Designing an antibody against a DUF7683 domain-containing protein

The target is a DUF7683 domain-containing protein, possibly just one domain of it: MKYIIEVFEKESELVVFEVNLPEGSDSQLAQIMGWSVPQRGDEGYDLTTSQAAAIEALAGKQFYDSNHVFQLTCNVD

The binder is an antibody Fv with this starting sequence: VH: EVQLQQPGPVLVKPGPSVKISCKASGFTFNDKQMHWVKQSHGKSLEWIGLVSLKNGKTYYNQQFKGKATLTVDTSSSTAYMDLNSLTSEDSAVYYCTRYDSSENVFDVWGTGTTVTVSS VL: QIVLTQSPALMAASPGEKVTITCSVSSSVRGWLLHWYQQKSETSPKPWIYGASNLASGVPVRFSGSGSGTSYSLTISSMEAEDAATYYCQQGYDLPYTFGGGTKLEIK

Modelled complex:
Amino acid sequence: MKYIIEVFEKESELVVFEVNLPEGSDSQLAQIMGWSVPQRGDEGYDLTTSQAAAIEALAGKQFYDSNHVFQLTCNVD
Amino acid sequence: EVQLQQPGPVLVKPGPSVKISCKASGFTFNDKQMHWVKQSHGKSLEWIGLVSLKNGKTYYNQQFKGKATLTVDTSSSTAYMDLNSLTSEDSAVYYCTRYDSSENVFDVWGTGTTVTVSS
Amino acid sequence: QIVLTQSPALMAASPGEKVTITCSVSSSVRGWLLHWYQQKSETSPKPWIYGASNLASGVPVRFSGSGSGTSYSLTISSMEAEDAATYYCQQGYDLPYTFGGGTKLEIK
């Protein structure tokens, strides 16, 4: 399972940049997102501020701000 | 090999329009974005806008809104930029460039098209 | 929009000299979205350093990049004649994407 944060400009809703999460992030993301079941590989989730902060730690990159919209996408390998 | 081929230099009169092609080869044309950049004579690069190669959606830098129109023909793997109402301020080198979403960088640049708008 | 200011606009260096060029950004961007391109006369730009510090394929190890927030730099540890070019910084953090005005680097 590939996990990608898509970052959107608010007005146009176009993707400005992406964050690729590390391989094998399934269990850490399940804890952060509160998932009780495996993901299918077609999901998209809007992130809360606290979820974004935890994912920044997982990714090793700072990406969160108030000027963009953030969506976690689940993608099959 | 990934390539973006553009036409050679174009000399045009003020007033009409010009359409510049960007023929892509060596990569799958969907799920990518094509961007366009203006380089004025000996000056900085200005981002014009993008077109999604998947669905043809566009976004324009405000400074080029109404000046440039970006389109794509997926059947020929070709992106286009139409510049209308030409003036001497439009004289520049125009590049198409591919955006690599994994590194978030312009990784492949077209050969460039010099547009000269004569007075 | 985010403005990138490069300094110096023009410089020359002798072979073996250390070169540093800077890119000041009008508001904080993420370093991993700050890129450098090299353009030689009569050619298209090409990626040189991406994500502030990662060398593009084929870039000599004498090049390095650093910085964070609003201040970034490109450094050549020992100038060579082939390094003469114009260098542009670019931000991918917010639309519209913007470039610096360029630094033209010449060999003495």
């Amino acid at each position: 399972m590939k996990y990608i944060i898509e970052v959107f400009e608010k007005e146009s809703e176009l993707v400005v940049f992406e964050v690729n999460l590390p391989e094998g992030s399934d269990s850490q993301l399940a804890q952060i997102m509160g998932w009780s079941v495996p993901q299918r590989g077609d999901e998209g989730y809007d992130l809360t501020t606290s979820q974004a902060a935890a994912i920044e730690a997982l990714a090793g990159k700072q990406f969160y701000d108030s000027n963009h919209v953030f969506q976690l996408t689940c993608n099959v390998d | 090999e990934v390539q973006l081929q553009q036409p050679g230099p174009v000399l045009v009169k003020p007033g009409p329009s010009v359409k510049i092609s960007c023929k892509a080869s060596g990569f799958t044309f969907n799920d990518k974005q094509m961007h366009w950049v203006k380089q004025s004579h000996g000056k900085s690069l200005e981002w014009i806008g993008l077109v999604s190669l998947k669905n043809g959606k566009t976004y324009y830098n405000q400074q080029f809104k109404g000046k440039a129109t970006l389109t794509v023909d997926t059947s020929s793997s070709t992106a286009y930029m139409d510049l209308n109402s030409l003036t001497s301020e439009d004289s520049a080198v125009y590049y198409c460039t591919r955006y690599d979403s994994s590194e978030n960088v312009f990784d492949v640049w077209g050969t460039g098209t010099t547009v000269t708008v004569s007075s | 929009q985010i403005v990138l200011t490069q300094s110096p606009a023009l410089m020359a260096a002798s072979p073996g000299e250390k070169v540093t060029i800077t890119c000041s950004v009008s508001s904080s961007v993420r370093g991993w979205l700050l890129h450098w391109y090299q353009q030689k006369s009569e050619t298209s730009p090409k990626p040189w350093i991406y994500g502030a510090s990662n060398l593009a394929s084929g870039v000599p190890v004498r090049f390095s990049g650093s910085g964070s927030g609003t201040s970034y730099s490109l450094t050549i540890s020992s100038m060579e004649a082939e390094d003469a070019a114009t260098y542009y910084c670019q931000q991918g953090y917010d639309l519209p994407y913007t470039f610096g005005g360029g630094t033209k680097l010449e060999i003495k």

The site centres on a strand from Val16 to Asn20, with loop residues Ser12 to Val15 on one side and Lys61 to His68 on the other. Binder residues carry H: or L: for the heavy or light chain, numbered sequentially along each, and unprefixed residues belong to the target. All structures and binding outcomes here are computed, not measured. Each trial builds on the best design so far and is compared with it.

1. Keep or cut H:Tyr59Asp, H:Asn104Lys and L:Tyr93Asn? H:Tyr59 touches Glu9, Ser12 and Leu14, H:Asn104 touches Phe17 and Glu18, and L:Tyr93 touches Phe17, Asp65 and His68. Cut; predicted binding is far worse. No reliable pose emerges, so any explanation is tentative, but losing two aromatic rings may remove too much packing.

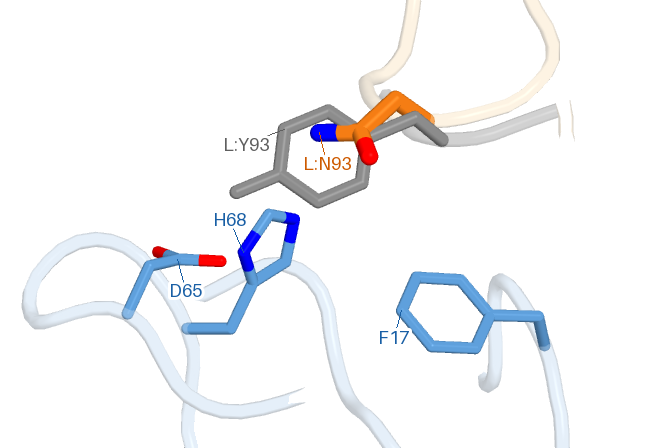
L:Tyr93Asn near Phe17, Asp65 and His68, with the old side chain gray, the new one orange and the target blue. The close-ups each come from a single predicted structure, whose polar contacts are dashed; the text goes by what most predictions agree on, which may be fewer bonds.

2. Would L:Arg30Met, L:Leu33Phe and L:Tyr93Asn make the binder better? The arginine hydrogen-bonds to the backbone of Gln62 and Tyr64, while the leucine and tyrosine rest against Phe17. Probably not; predicted binding is far worse. The placement is again uncertain. L:Tyr93Asn is common to both setbacks, making it a suspect without isolating it.

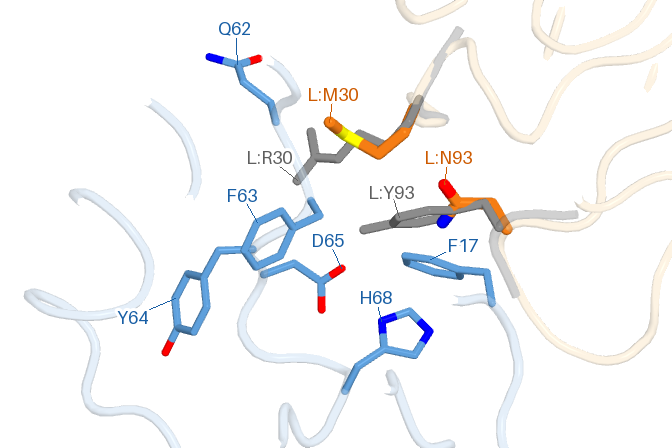
L:Tyr93Asn and L:Arg30Met, laid onto the earlier pose, near Phe17, Gln62, Tyr64 and Asp65.

3. Are L:Trp32Tyr and L:Tyr97Arg favourable? The tryptophan touches Phe17, Val19, Lys61 and Phe63 and bonds to the Gln62 backbone; the tyrosine packs against Val16 and bonds to its backbone. Yes, the prediction is favourable, and both carry forward. The new residues retain these contacts except Phe63. H:Gln33 and H:Lys57 gain backbone bonds to Val15 and Ser12, while H:Tyr59 loses several contacts. The pair may let the heavy chain settle better.

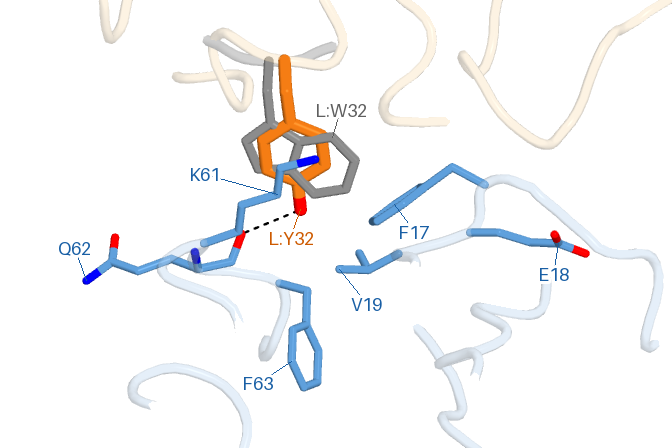
L:Trp32Tyr beside Phe17, Val19, Lys61, Gln62 and Phe63.

4. Up, down or flat with H:Lys57Leu and L:Tyr32Phe? The lysine lies against Leu14 and bonds to the Ser12 backbone; the tyrosine adds a Gln62 backbone bond to its packing. Down, as modelled. The leucine only grazes the target, and the phenylalanine still packs but makes no bond. Neither side chain can donate a hydrogen bond, which probably explains the decline.

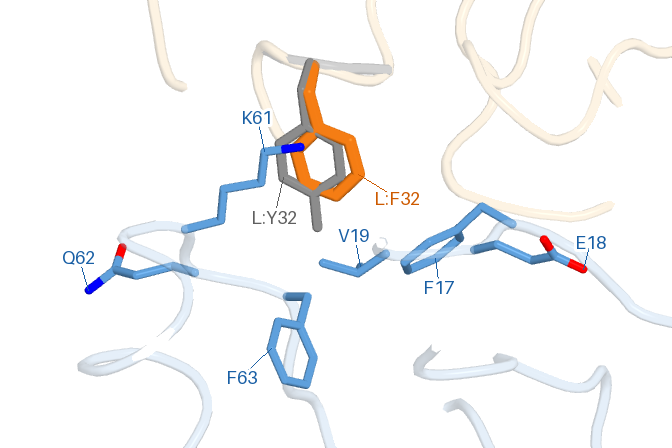
L:Tyr32Phe beside Phe17, Val19, Lys61, Gln62 and Phe63.

5. What is the call on H:Leu50Phe and H:Ser101Arg? The leucine touches Leu14, and the serine hydrogen-bonds to Glu18. Cut; computed binding falls sharply. Yet the phenylalanine still meets Leu14, and the arginine forms salt bridges with Glu6 and Glu18. These attractive contacts leave the result unexplained.

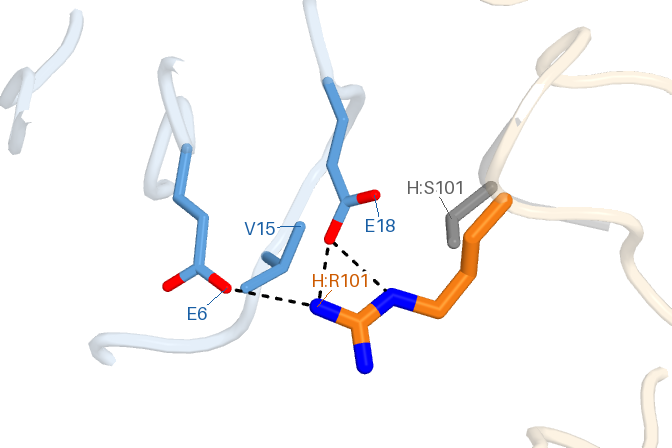
H:Ser101Arg near Glu6, Val15 and Glu18.

6. Would H:Leu50Asn and L:Gly92Arg help? The leucine packs against Leu14, and the glycine just brushes Val16 and Phe17. Probably not; the prediction is much worse, with no dependable pose. A polar amide and a long charged side chain may be poor partners for these hydrophobic residues.

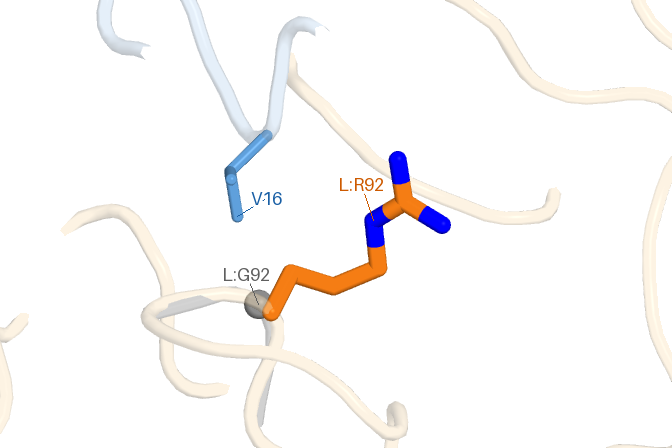
L:Gly92Arg near Val16.

7. Could you say whether H:Ser101Lys, H:Asn104His and L:Gly92Tyr are favourable? The serine bonds to Glu18, the asparagine touches Phe17 and bonds to the Glu18 backbone, and the glycine skims Val16 and Phe17. They are predicted to be strongly unfavourable. The antibody cannot be placed with confidence. All three side chains grow, so crowding along the strand is plausible.

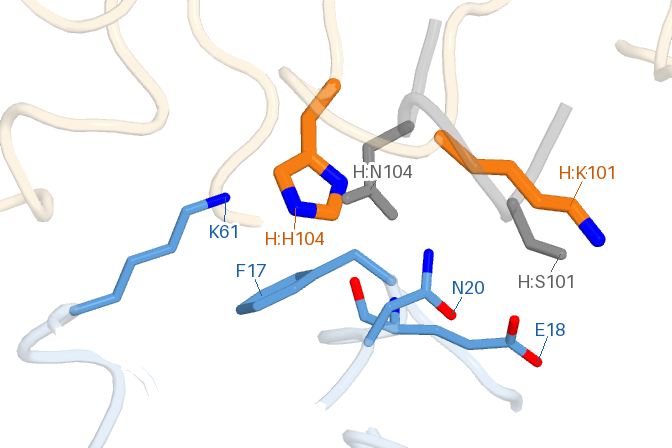
H:Asn104His and H:Ser101Lys near Phe17, Glu18, Asn20 and Lys61.

8. Which way does binding move with H:Gln33Val, L:Arg30Lys and L:Gly92Met? The glutamine bonds to the Val15 backbone, the arginine to that of Gln62 and Tyr64, and the glycine hardly meets the strand. Far down, by prediction. Valine loses steady contact, lysine keeps the Gln62 bond but not the Tyr64 one, and methionine adds no firm packing. H:Lys57 and H:Tyr99 also lose their backbone bonds, and this thinned network is the likely cost.

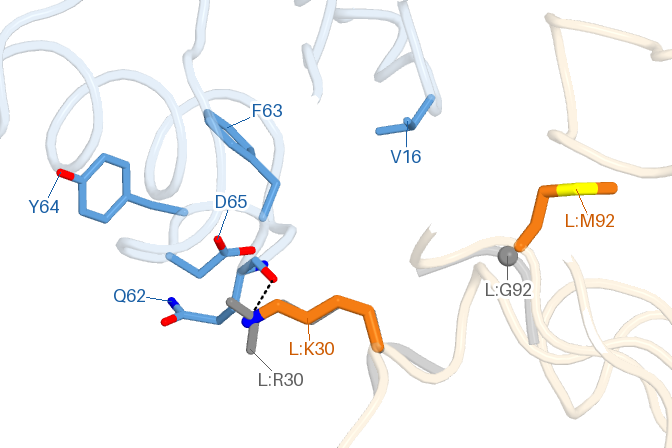
L:Arg30Lys and L:Gly92Met near Val16, Gln62, Phe63 and Tyr64.

9. Keep or cut H:Asn55Gln, H:Ser102Asp and L:Asp94Ser? The asparagine has no lasting contact, the serine's backbone bonds to Asn20, and the aspartate bonds to His68. Keep all three; predicted binding improves. The longer glutamine reaches the backbone of Glu13 and Val15 and packs against Leu14 and Val15. H:Asp102 pairs with Lys2 and bonds to Asn20, while H:Lys54 gains a salt bridge with Glu6. L:Ser94 gives up the His68 bond but removes a negative charge that began near Glu9. Any of these could contribute.

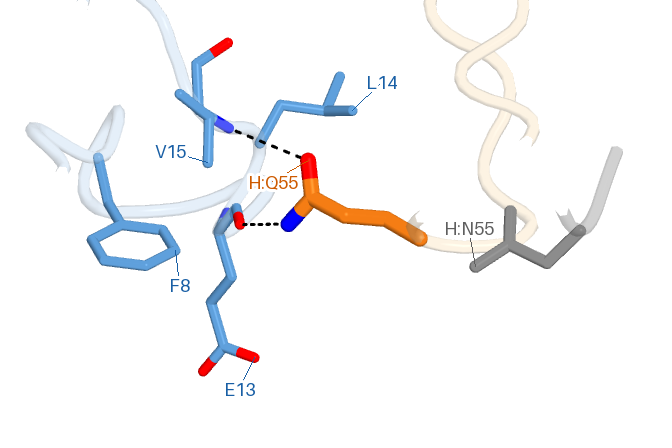
H:Asn55Gln near Phe8, Glu13, Leu14 and Val15, with the old binder laid onto the new pose.

10. Would H:Ser101Asn, L:Arg30Val and L:Tyr32Glu improve the binder? The serine now only grazes Glu18, the arginine spans Gln62 to Asp65, and the tyrosine touches Phe17, Val19, Lys61 and Gln62. Probably not; modelled binding is far worse. Asparagine packs against Glu18, but valine retains only Phe63 and glutamate only Lys61. Stripping the light chain's cover from this largely hydrophobic patch probably outweighs the gain.

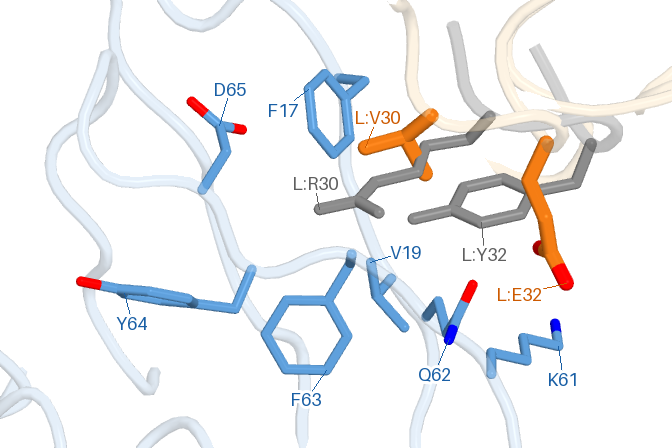
L:Arg30Val and L:Tyr32Glu near Phe17, Val19 and Lys61 to Asp65.

11. Do L:Arg30Tyr, L:Gly31Ser and L:Gly92Ser favour binding? The arginine packs against Gln62 and Phe63, bonds to the Tyr64 backbone and pairs with Asp65; the glycines make little or no contact. Yes, the predicted effect is favourable, and all three stay. Tyrosine keeps the packing, adds Phe17 and hydrogen-bonds to Asp65. The serines gain no contacts, so the ring is the likeliest contributor, though they might influence loop shape.

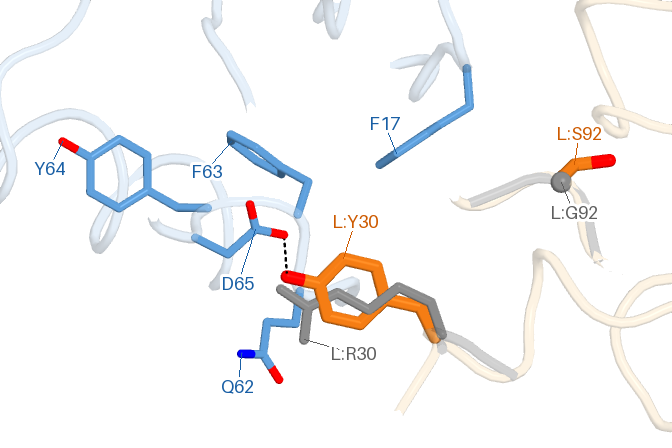
L:Arg30Tyr and L:Gly92Ser near Phe17, Gln62, Phe63 and Asp65.

12. Up, down or flat for H:Leu50Tyr, L:Tyr30His and L:Leu33Arg? The leucines touch Leu14 and Phe17 respectively, and the tyrosine reaches Phe17, Gln62, Phe63 and Asp65. Steeply down in the prediction. There is no trustworthy pose to inspect, but burying a charge against Phe17 could be costly, as could disturbing the fit at Leu14.

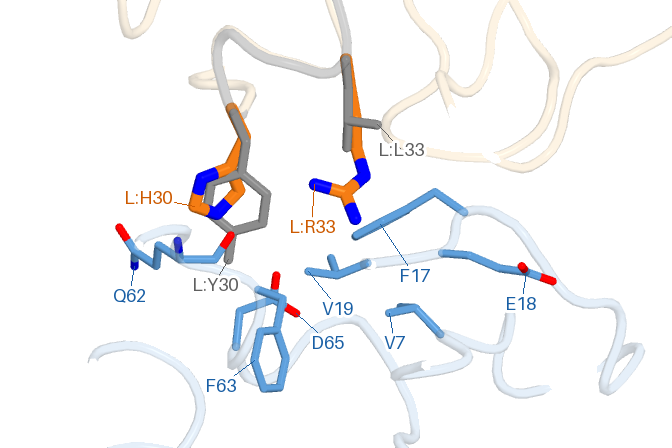
L:Tyr30His and L:Leu33Arg, laid onto the earlier pose, near Phe17, Val19, Phe63 and Asp65.

13. What is the call on H:Gln55Glu, H:Lys57His and L:Tyr30Arg? The glutamine and lysine flank Leu14 and bond to the nearby backbone, while the tyrosine bridges Phe17 and the Gln62 loop. Cut; expected binding is much worse. Glutamate loses steady contact, histidine only brushes Leu14, and the H:Lys54 salt bridge disappears. Arginine recovers its earlier contacts, so much of the damage probably lies in the heavy chain, where glutamate cannot donate hydrogen bonds and faces an acidic surface.

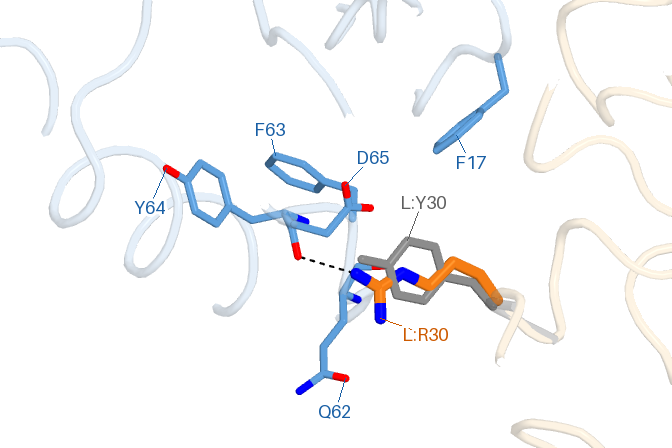
L:Tyr30Arg near Phe17 and Gln62 to Asp65.

14. Would H:Asn104Arg, L:Tyr32Phe and L:Tyr93Ser make a better binder? All three original residues touch Phe17, and they hydrogen-bond to Glu18, to Gln62, and to Asp65, Asn67 and His68 respectively. Probably not; the computed result is far worse. The pose shifts, and of those bonds only the one to Asn67 survives. Arginine still touches Phe17, but phenylalanine moves to Gln62, Phe63 and Tyr64. The original residues may jointly hold the antibody in register.

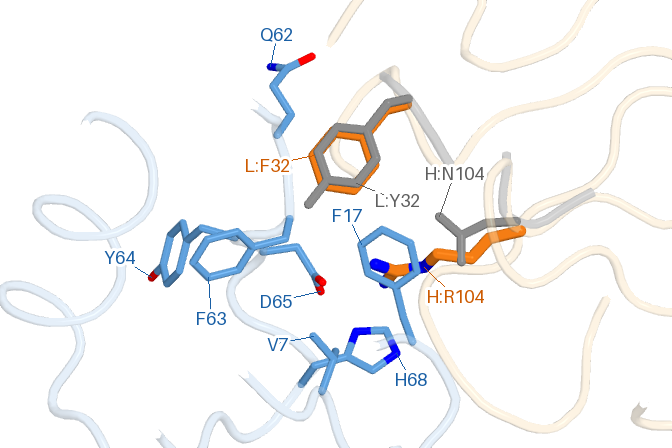
L:Tyr32Phe and H:Asn104Arg near Phe17, Gln62, Phe63 and Tyr64, with the old binder laid onto the new pose.

15. Are H:Ser52Ala, L:Tyr32Ile and L:Arg97Leu favourable? The serine skims Leu14, the tyrosine covers Phe17, Val19 and Lys61 and bonds to Gln62, and the arginine holds Val16 by packing and a backbone bond. No, the prediction is very unfavourable. All three new residues make only glancing contact, and L:Tyr30 and L:Tyr93 leave Phe17. The shorter aliphatic side chains at L:32 and L:97 apparently lack both reach and a hydrogen-bond donor.

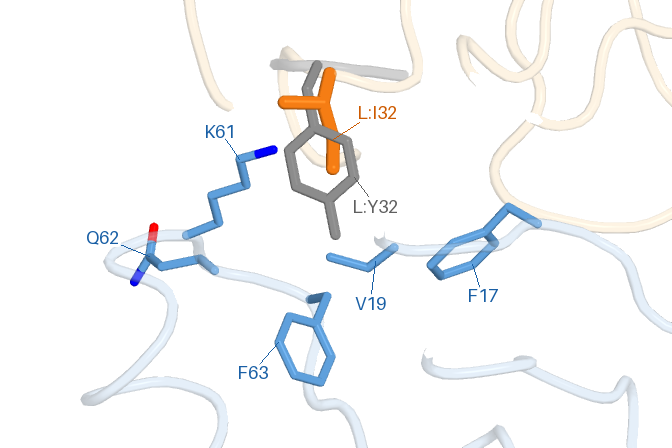
L:Tyr32Ile near Phe17, Val19, Lys61, Gln62 and Phe63.

16. Which way does binding go with H:Asp31Asn, L:Tyr30Pro and L:Ser92Ala? The aspartate has no steady partner, the tyrosine touches Phe17, Gln62, Phe63 and Asp65, and the serine grazes Val16 and Phe17. Down, as predicted. Asparagine and alanine leave their contacts unchanged, but proline merely brushes Gln62, and L:Tyr93 loses its hydrogen bonds. Losing the ring at L:30 is the most plausible cause.

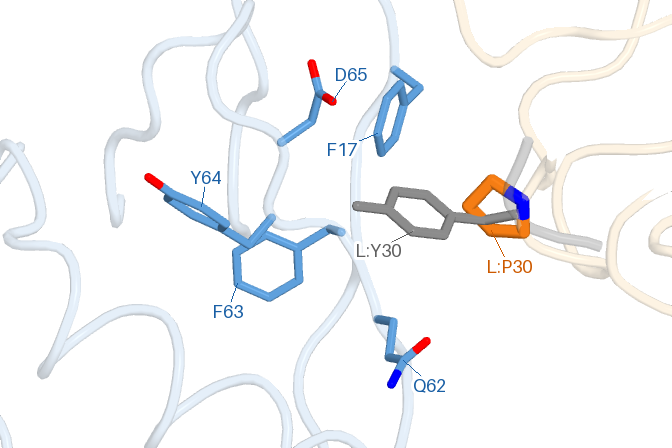
L:Tyr30Pro near Phe17 and Gln62 to Asp65.

The overall best design comes from trial 11 and also carries the replacements of trials 3 and 9. It has a confidently modelled interface and is predicted to bind far better than the start: VH: EVQLQQPGPVLVKPGPSVKISCKASGFTFNDKQMHWVKQSHGKSLEWIGLVSLKQGKTYYNQQFKGKATLTVDTSSSTAYMDLNSLTSEDSAVYYCTRYDSDENVFDVWGTGTTVTVSS VL: QIVLTQSPALMAASPGEKVTITCSVSSSVYSYLLHWYQQKSETSPKPWIYGASNLASGVPVRFSGSGSGTSYSLTISSMEAEDAATYYCQQSYSLPRTFGGGTKLEIK

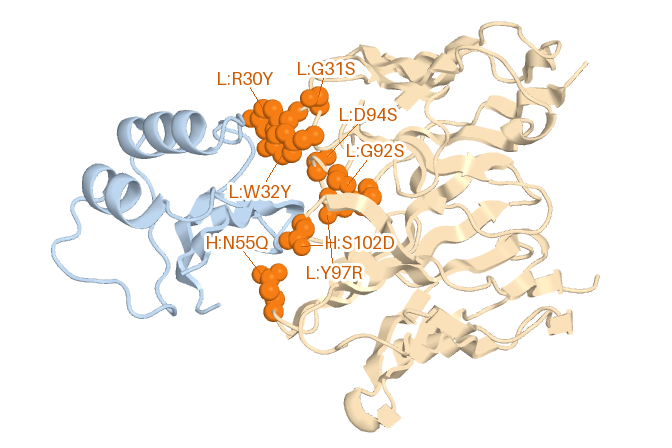
The final complex, with the target pale blue, the binder pale orange and side chains that differ from the start as orange spheres.

What does this target want from a binder? The predictions favour packing combined with hydrogen bonds, many of them to the target's backbone. Around Phe17, they favour tyrosines at L:30, L:32 and L:93, whose rings pack while their hydroxyls can bond, supported by L:Leu33 and H:Asn104. Around Leu14, they favour H:Leu50 and H:Tyr59 for packing and long donors, H:Gln55 and H:Lys57, for the loop backbone. H:Gln33, H:Tyr99 and L:Arg97 bond to the backbone of Val15 and Val16, and L:Leu95 packs alongside. At the edges, H:Lys54 pairs with Glu6 and H:Asp102 bonds to Asn20.

Because replacements always come in groups, advice on single positions remains an inference. The predictions lean against removing backbone-bonding donors, shrinking the tyrosines around Phe17, placing an acid at H:55 or L:32, and adding bulk at H:50, H:101, H:104 or L:92. Extra salt bridges alone do not guarantee better predicted binding.